Mutating a nanobody against Immunity protein 53

The target is Immunity protein 53, from Bacteroidota.

Target sequence: MKKITVKEPITGETLVLLGQPEDYNGSQGWRIITPEKDSFVMIEQDGTWQVVDDEIHPEIVEAIGKALRTYARYNSLS

Starting nanobody, numbered sequentially along the chain: QVQLVESGGGLVQVGGSLRLSCVVSGSISSIPNVGWYRQAPGKRREMVADITYKDRTKYAGSVKGRFTISRDNAKKTSYLQMNNVKPEDTGVYYCRLSVIPKYWGQGTQVTVSS

Every structure and every verdict on binding here comes from computation, with no experimental measurement behind it.

We began with Ser98 to Asp and Ile100 to Asn, both in the nanobody's CDR3, and the mutant ranked lower than its parent, the starting design. Ser98 had made a backbone hydrogen bond with target His57, while Ile100 had nestled among target Leu15, Phe40, Ile56 and Ile60. The mutant could not be placed reliably. Asparagine probably suits that oily patch poorly, although the new charge at position 98 may also have mattered.

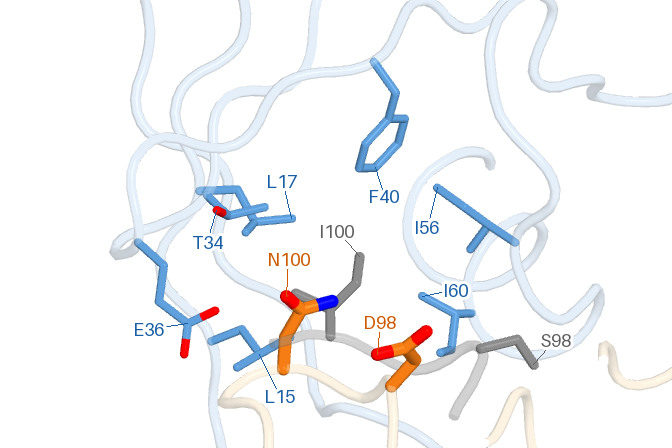
Ile100 to Asn and Ser98 to Asp, with old side chains in gray, new ones in orange, and target residues including Leu15, Phe40, Ile56 and Ile60 in blue. Throughout, dashed lines are the polar contacts of just the one model drawn; a bond that most other predictions lack is treated as absent in the text.

Ser29 to Gly in CDR1, with Asp50 to Ser in CDR2, was predicted to impair binding. Ser29 had only grazed target Ile10, and Asp50 had sat near the like charge of target Glu55. Removing that repulsion sounds helpful, but the model found no dependable arrangement, and the old contacts do not explain why.

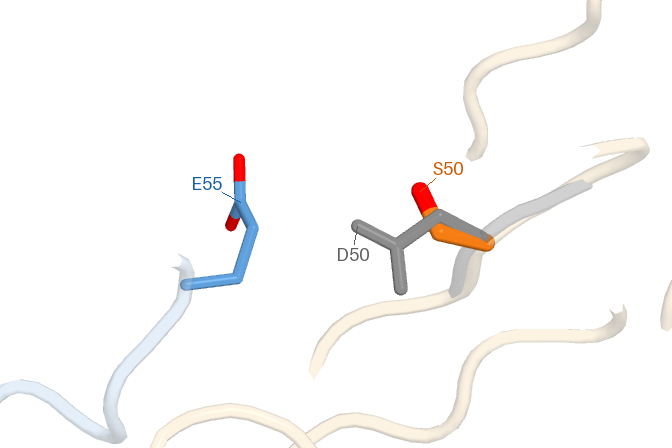
Asp50 to Ser near target Glu55, with the mutant laid onto the parent's pose.

With Ser29 to Arg and Pro32 to Thr, both in CDR1, the ranking was essentially unchanged. Arg29 formed a salt bridge with target Glu59 and hydrogen bonds to the backbone of Pro9 and Ile10. Thr32 leaned on target His57, where the proline had met Ile10, and the nanobody's Lys102 gained a backbone hydrogen bond to target Glu36. These extra polar contacts brought no net gain, so the parent stayed.

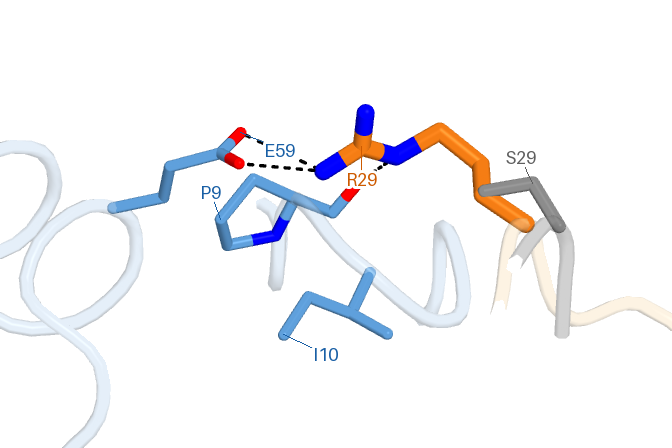
Ser29 to Arg beside target Pro9, Ile10 and Glu59.

Next came Ser30 to Thr in CDR1 and Tyr53 to Asp in CDR2, and the modelled interaction got weaker. Ser30 had been marginal at target Ile10, but the Tyr53 ring had rested against target His57 and Pro58. The new pose was uncertain. Plausibly, a small acid cannot replace that broad surface, especially with target Glu55 nearby.

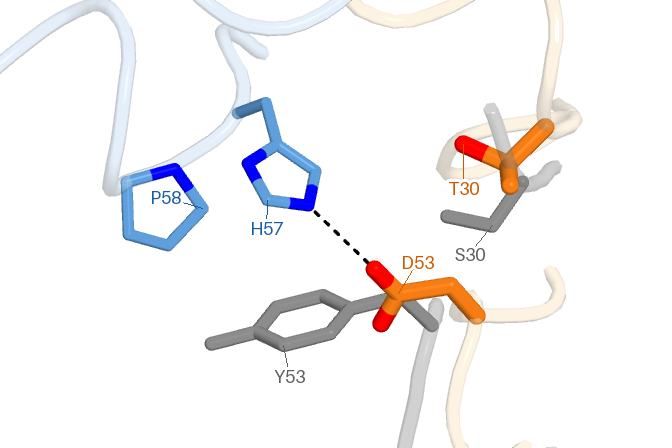
Tyr53 to Asp and Ser30 to Thr, with target His57 and Pro58.

Ile28 to Leu in CDR1, paired with Ser98 to Thr, ranked lower. Ile28 had lain against target Ile10, and Ser98 against Ile56 while bonding to the His57 backbone. Both mutations are conservative, yet no convincing complex emerged. Moving or adding a side-chain branch may have disturbed the loops, though we cannot say which one.

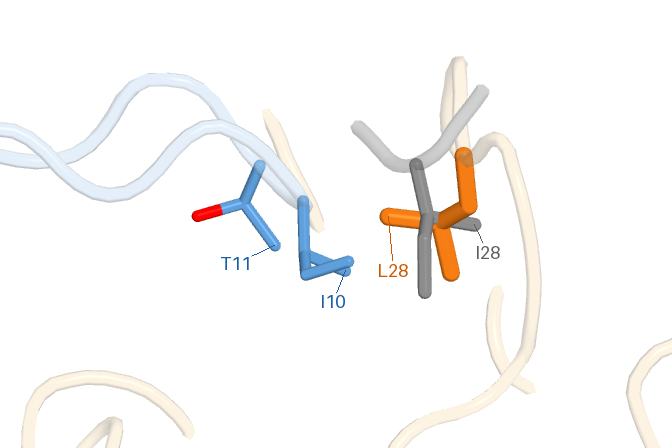
Ile28 to Leu near target Ile10 and Thr11.

The mutant carrying Pro32 to Leu and Ile100 to Leu was predicted to bind worse. Pro32 had contacted target Ile10, and Ile100 had occupied the hydrophobic patch around Leu15 and Ile60. Leucine preserves the greasy character at both sites, but the placement became unreliable, suggesting that shape or loop stiffness counts too.

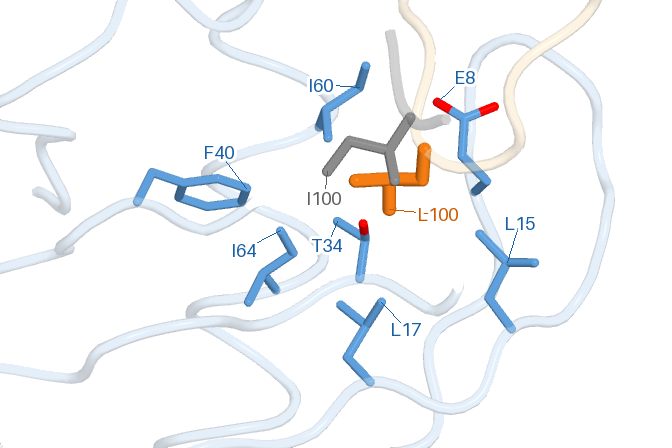
Ile100 to Leu among target residues including Leu15, Phe40, Ile60 and Ile64.

Val99 to Leu together with Ile100 to Leu weakened the modelled interaction. In the parent, Val99 touched target Ile10, Thr11 and Ile60, right beside the patch held by Ile100. The model could not settle this mutant on the target. With two neighbours in CDR3 reshaped at once, either could have been responsible.

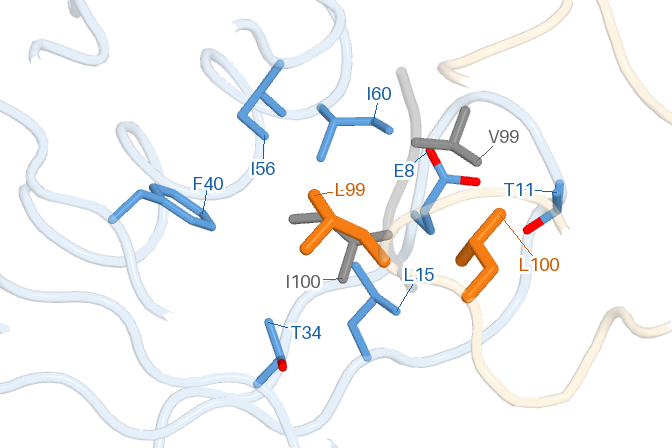
Ile100 to Leu and Val99 to Leu, with target residues including Thr11, Leu15, Ile56 and Ile60.

When Pro32 went to Ser and Val99 to Trp, the design ranked lower. Both original residues had touched target Ile10, and their replacements gave no trustworthy pose. Tryptophan may be too bulky for the space between target Ile10 and Ile60, and serine gives up proline's rigidity.

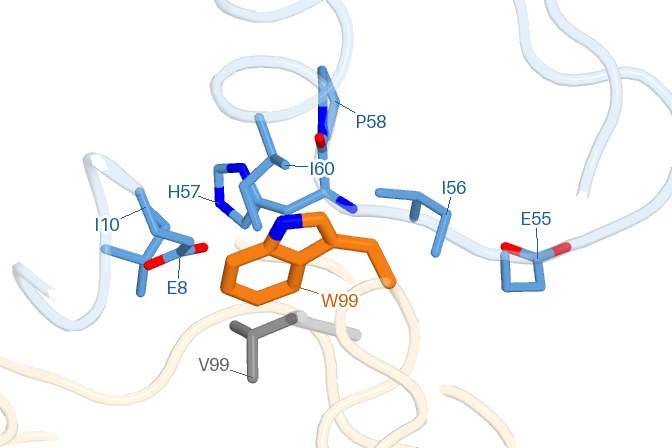
Val99 to Trp, laid onto the parent's pose, with target residues including Glu8, Ile10 and Ile60.

Ser27 to Arg in CDR1, with Tyr53 to Phe, was predicted to impair binding. Ser27 had only skimmed target Ile10 and Thr11, while Tyr53 had covered His57 and Pro58. Phenylalanine keeps the ring and drops just the hydroxyl, yet the complex was poorly defined. The parent's contacts offer no clear reason.

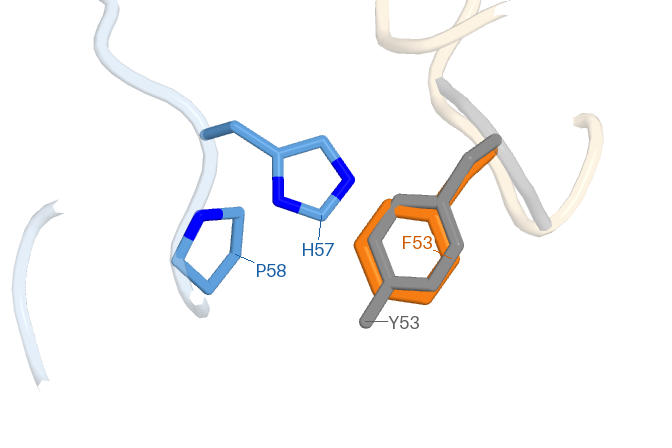
Tyr53 to Phe against target His57 and Pro58, laid onto the parent's pose.

For Asn33 to Asp in CDR1 and Ser98 to Val, the prediction was weaker binding. Asn33 had brushed target His57, whose backbone was bonded to Ser98. The mutant's position remained in doubt. An added acid near target Glu55 could be unwelcome, and aspartate, threonine and valine at position 98 had now all ranked lower, though always with a second mutation.

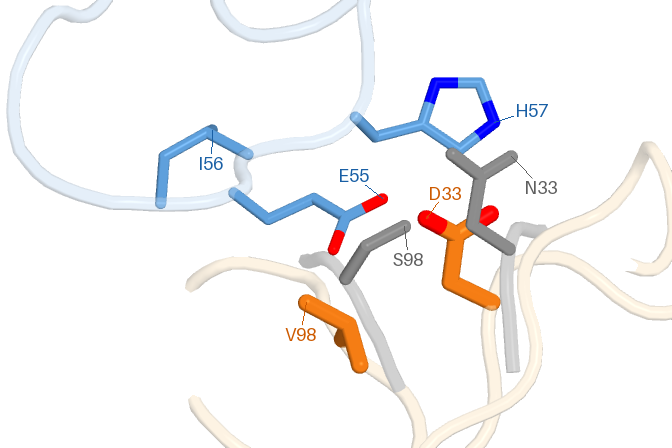
Ser98 to Val and Asn33 to Asp, with target Glu55, Ile56 and His57.

Pro32 to Gln, combined with Ile100 to Leu, ranked below the parent. The contacts of Pro32 with target Ile10 and of Ile100 with the hydrophobic patch gave way to an unresolved pose. Leu100 had now fared poorly with three different partners, which suggests that the patch prefers isoleucine's shape, without isolating that effect.

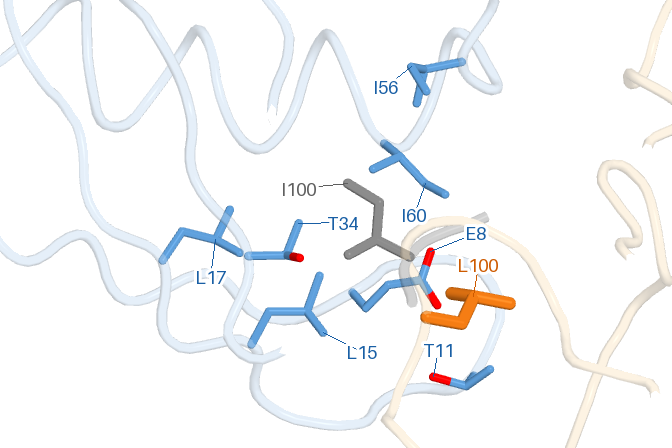
Ile100 to Leu, with target residues including Leu15, Leu17, Thr34 and Ile60.

Then came Thr52 to Leu in CDR2 and Pro101 to Leu in CDR3, and the modelled interaction got much stronger. Thr52 had made no lasting contact, whereas Leu52 lay against target Glu55. Pro101 had reached only target Glu36, but Leu101 also met Leu15 and Pro35. Elsewhere, the nanobody's Ser29 gained a backbone hydrogen bond with target Ile10, and Val99 and Ile100 both reached target Glu8. The leucines probably buried more nonpolar surface, though we cannot divide the credit. This mutant became the parent.

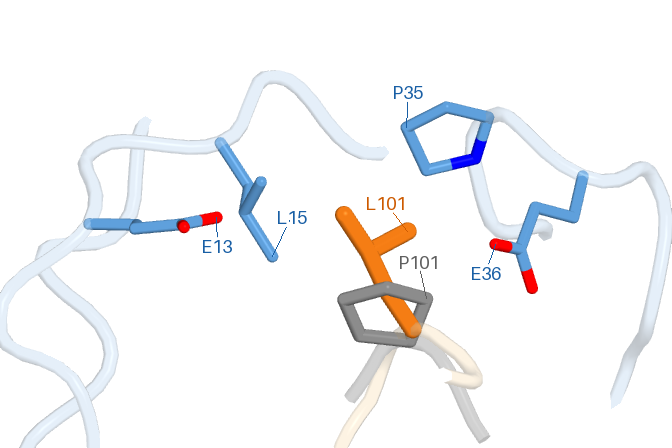
Pro101 to Leu beside target Glu13, Leu15, Pro35 and Glu36.

On that new parent, Asn33 to Gln and Leu101 to Ser were predicted to bind worse. Asn33 had been hydrogen bonding to the backbone of target Glu55, which the longer glutamine merely grazed. Ser101 kept only faint contact with target Leu15 and Glu36. Ile100 picked up target Ile64 but lost Thr34, and Val99 lost target Ile60. Both the missing hydrogen bond and the smaller side chain could have contributed.

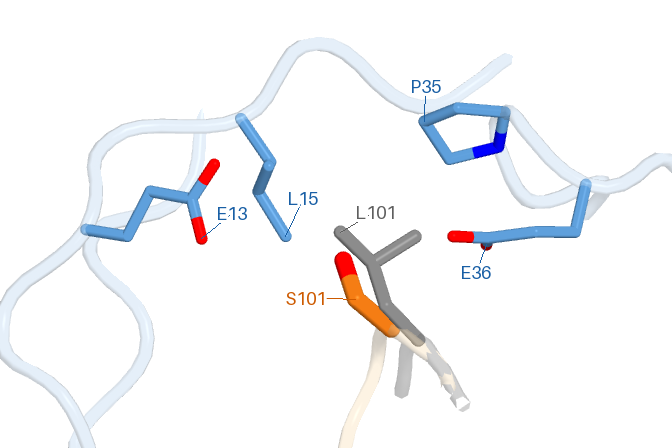
Leu101 to Ser, with target Glu13, Leu15, Pro35 and Glu36.

Tyr53 to Ser, along with Tyr103 to Arg in CDR3, ranked far lower. Tyr53 had stretched across target Glu55, Ile56, His57 and Pro58, and Tyr103 had hydrogen bonded to target Glu13. No reliable complex was obtained. Arginine might in principle pair with that glutamate, but serine is probably much too small to stand in for the ring at position 53.

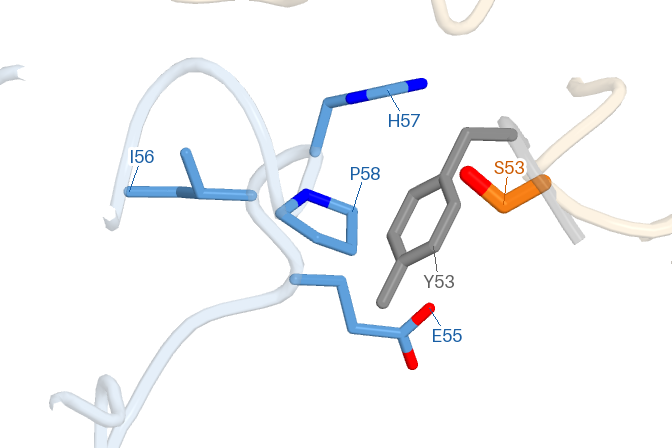
Tyr53 to Ser, laid onto the parent's pose, with target Glu55, Ile56, His57 and Pro58.

With Asn33 to Phe and Leu101 to Tyr, predicted binding was greatly impaired. Phenylalanine cannot offer the side-chain hydrogen bond that Asn33 gave to the target's Glu55 backbone, and tyrosine may crowd the spot Leu101 filled by target Leu15, Pro35 and Glu36. Those remain inferences, because the mutant's placement was uncertain.

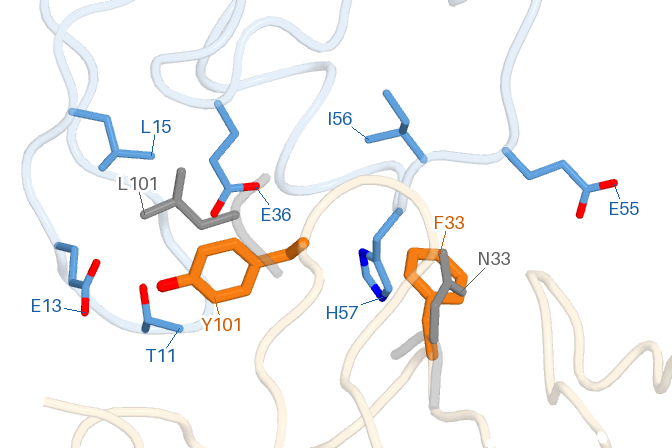
Leu101 to Tyr and Asn33 to Phe, laid onto the parent's pose, with target residues including Leu15, Glu36 and Glu55.

The pairing of Ile28 to Val with Val99 to Leu was predicted to improve binding. Ile28 had pressed on target Ile10 and Thr11, while the shorter valine only brushed Ile10. Leu99 kept valine's partners, target Glu8, Ile10 and Ile60, and Ile100 gained target Ile64. Perhaps the longer side chain filled the space better as position 28 receded. Leu99 had earlier ranked lower alongside Leu100, on a different parent, so context seems to matter. Both mutations were carried into the new parent.

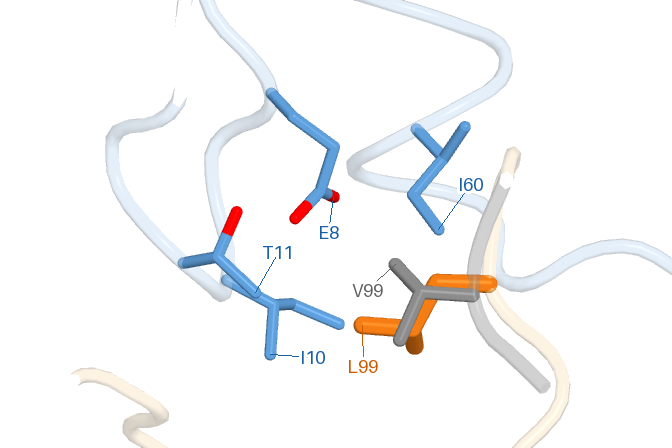
Val99 to Leu among target Glu8, Ile10, Thr11 and Ile60.

Pro32 to Met and Asn33 to Ser made the modelled interaction much weaker. Proline had touched both target Ile10 and His57, and methionine retained only His57. Ser33 lost the hydrogen bond to the target's Glu55 backbone and just skimmed His57, while Ile100 lost target Ile64. This stretch of CDR1 seems to help join two target loops.

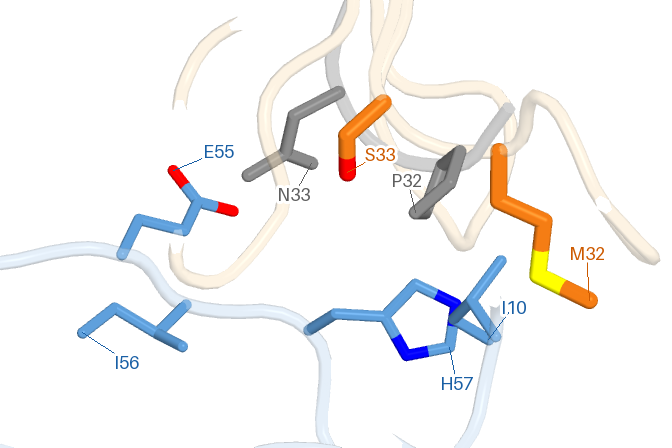
Pro32 to Met and Asn33 to Ser, with target Ile10, Glu55, Ile56 and His57.

Pro32 to Asp, with Arg56 to Lys in CDR2, ranked far below the parent. Asp32 stayed against target His57 and hydrogen bonded to it, but left Ile10. Lys56 preserved arginine's salt bridge with target Glu55. Meanwhile Tyr53 lost target Ile56, and Ile100 lost target Ile64. The new hydrogen bond apparently could not make up for the lost nonpolar contacts.

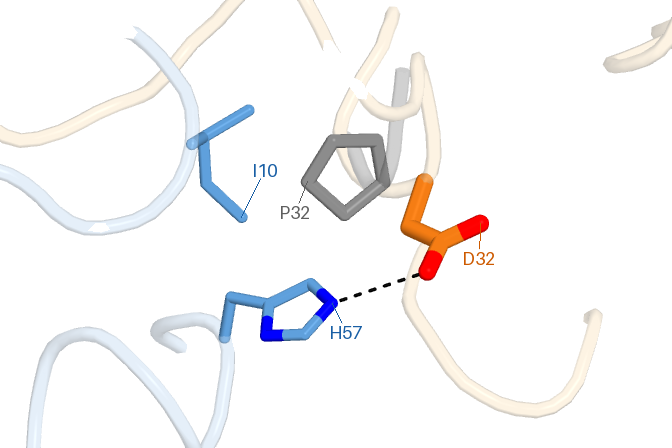
Pro32 to Asp near target Ile10 and His57.

Ser30 to Asp and Tyr53 to Trp left predicted binding about level. Position 30 stayed at the fringe of target Ile10. Trp53 kept tyrosine's contacts with target Ile56, His57 and Pro58 and added Glu55, but the nanobody's Lys102 lost its salt bridge with target Asp38. The larger ring appeared to be tolerated, with no net benefit, and the parent was retained.

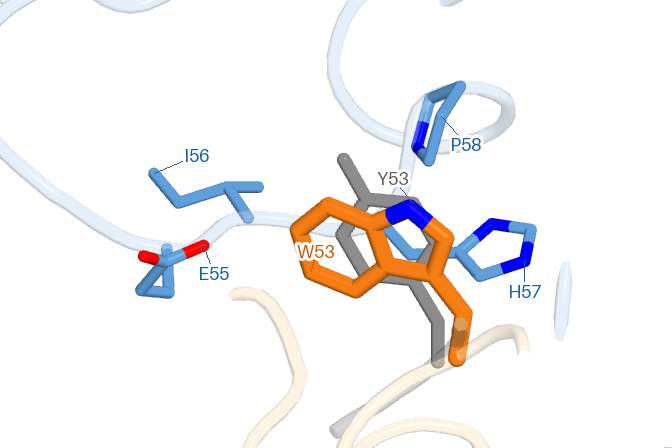
Tyr53 to Trp against target Glu55, Ile56, His57 and Pro58.

The best design overall therefore carried Ile28 to Val, Thr52 to Leu, Val99 to Leu and Pro101 to Leu. It ranked far above the start, with a confidently predicted interface.

Final sequence: QVQLVESGGGLVQVGGSLRLSCVVSGSVSSIPNVGWYRQAPGKRREMVADILYKDRTKYAGSVKGRFTISRDNAKKTSYLQMNNVKPEDTGVYYCRLSLILKYWGQGTQVTVSS

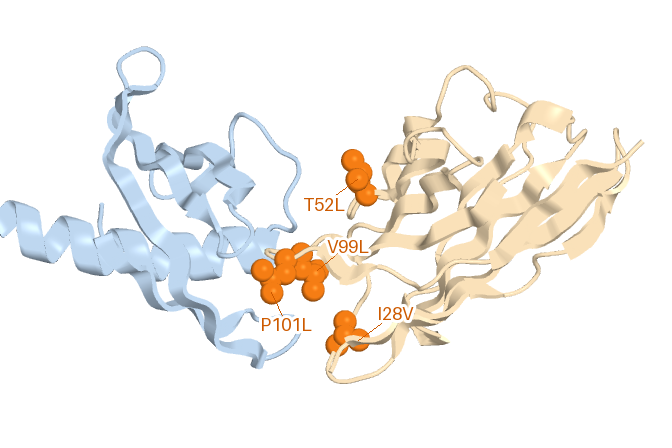
The whole final complex, with the target in pale blue, the nanobody in pale orange and the mutated side chains as orange spheres.

So what does this target want? The predictions favor an aliphatic run in CDR3: Leu99 against target Ile10 and Ile60, Ile100 among target Leu15, Leu17, Ile60 and Ile64, and Leu101 by target Leu15, Pro35 and Glu36. Beside it, Lys102 pairs with target Asp38, and Tyr103 hydrogen bonds to target Glu13.

In CDR1 they favor Pro32 spanning target Ile10 and His57, and Asn33 bonding to the target's Glu55 backbone, with Ser29 holding the backbone of target Ile10. In CDR2 they favor leucine at 52, tyrosine or tryptophan at 53, and positive residues at 56 and 58 facing target Glu55.

They disfavor asparagine or leucine at 100, large aromatics at 99 or 101, serine at 101, small polar residues at 53, and replacing Asn33 or Ser98. Replacing Pro32 was at best neutral. Since every mutant carried two mutations, each of these preferences is an inference, but together they point to well-fitted hydrophobic side chains as a better bet than added polar contacts.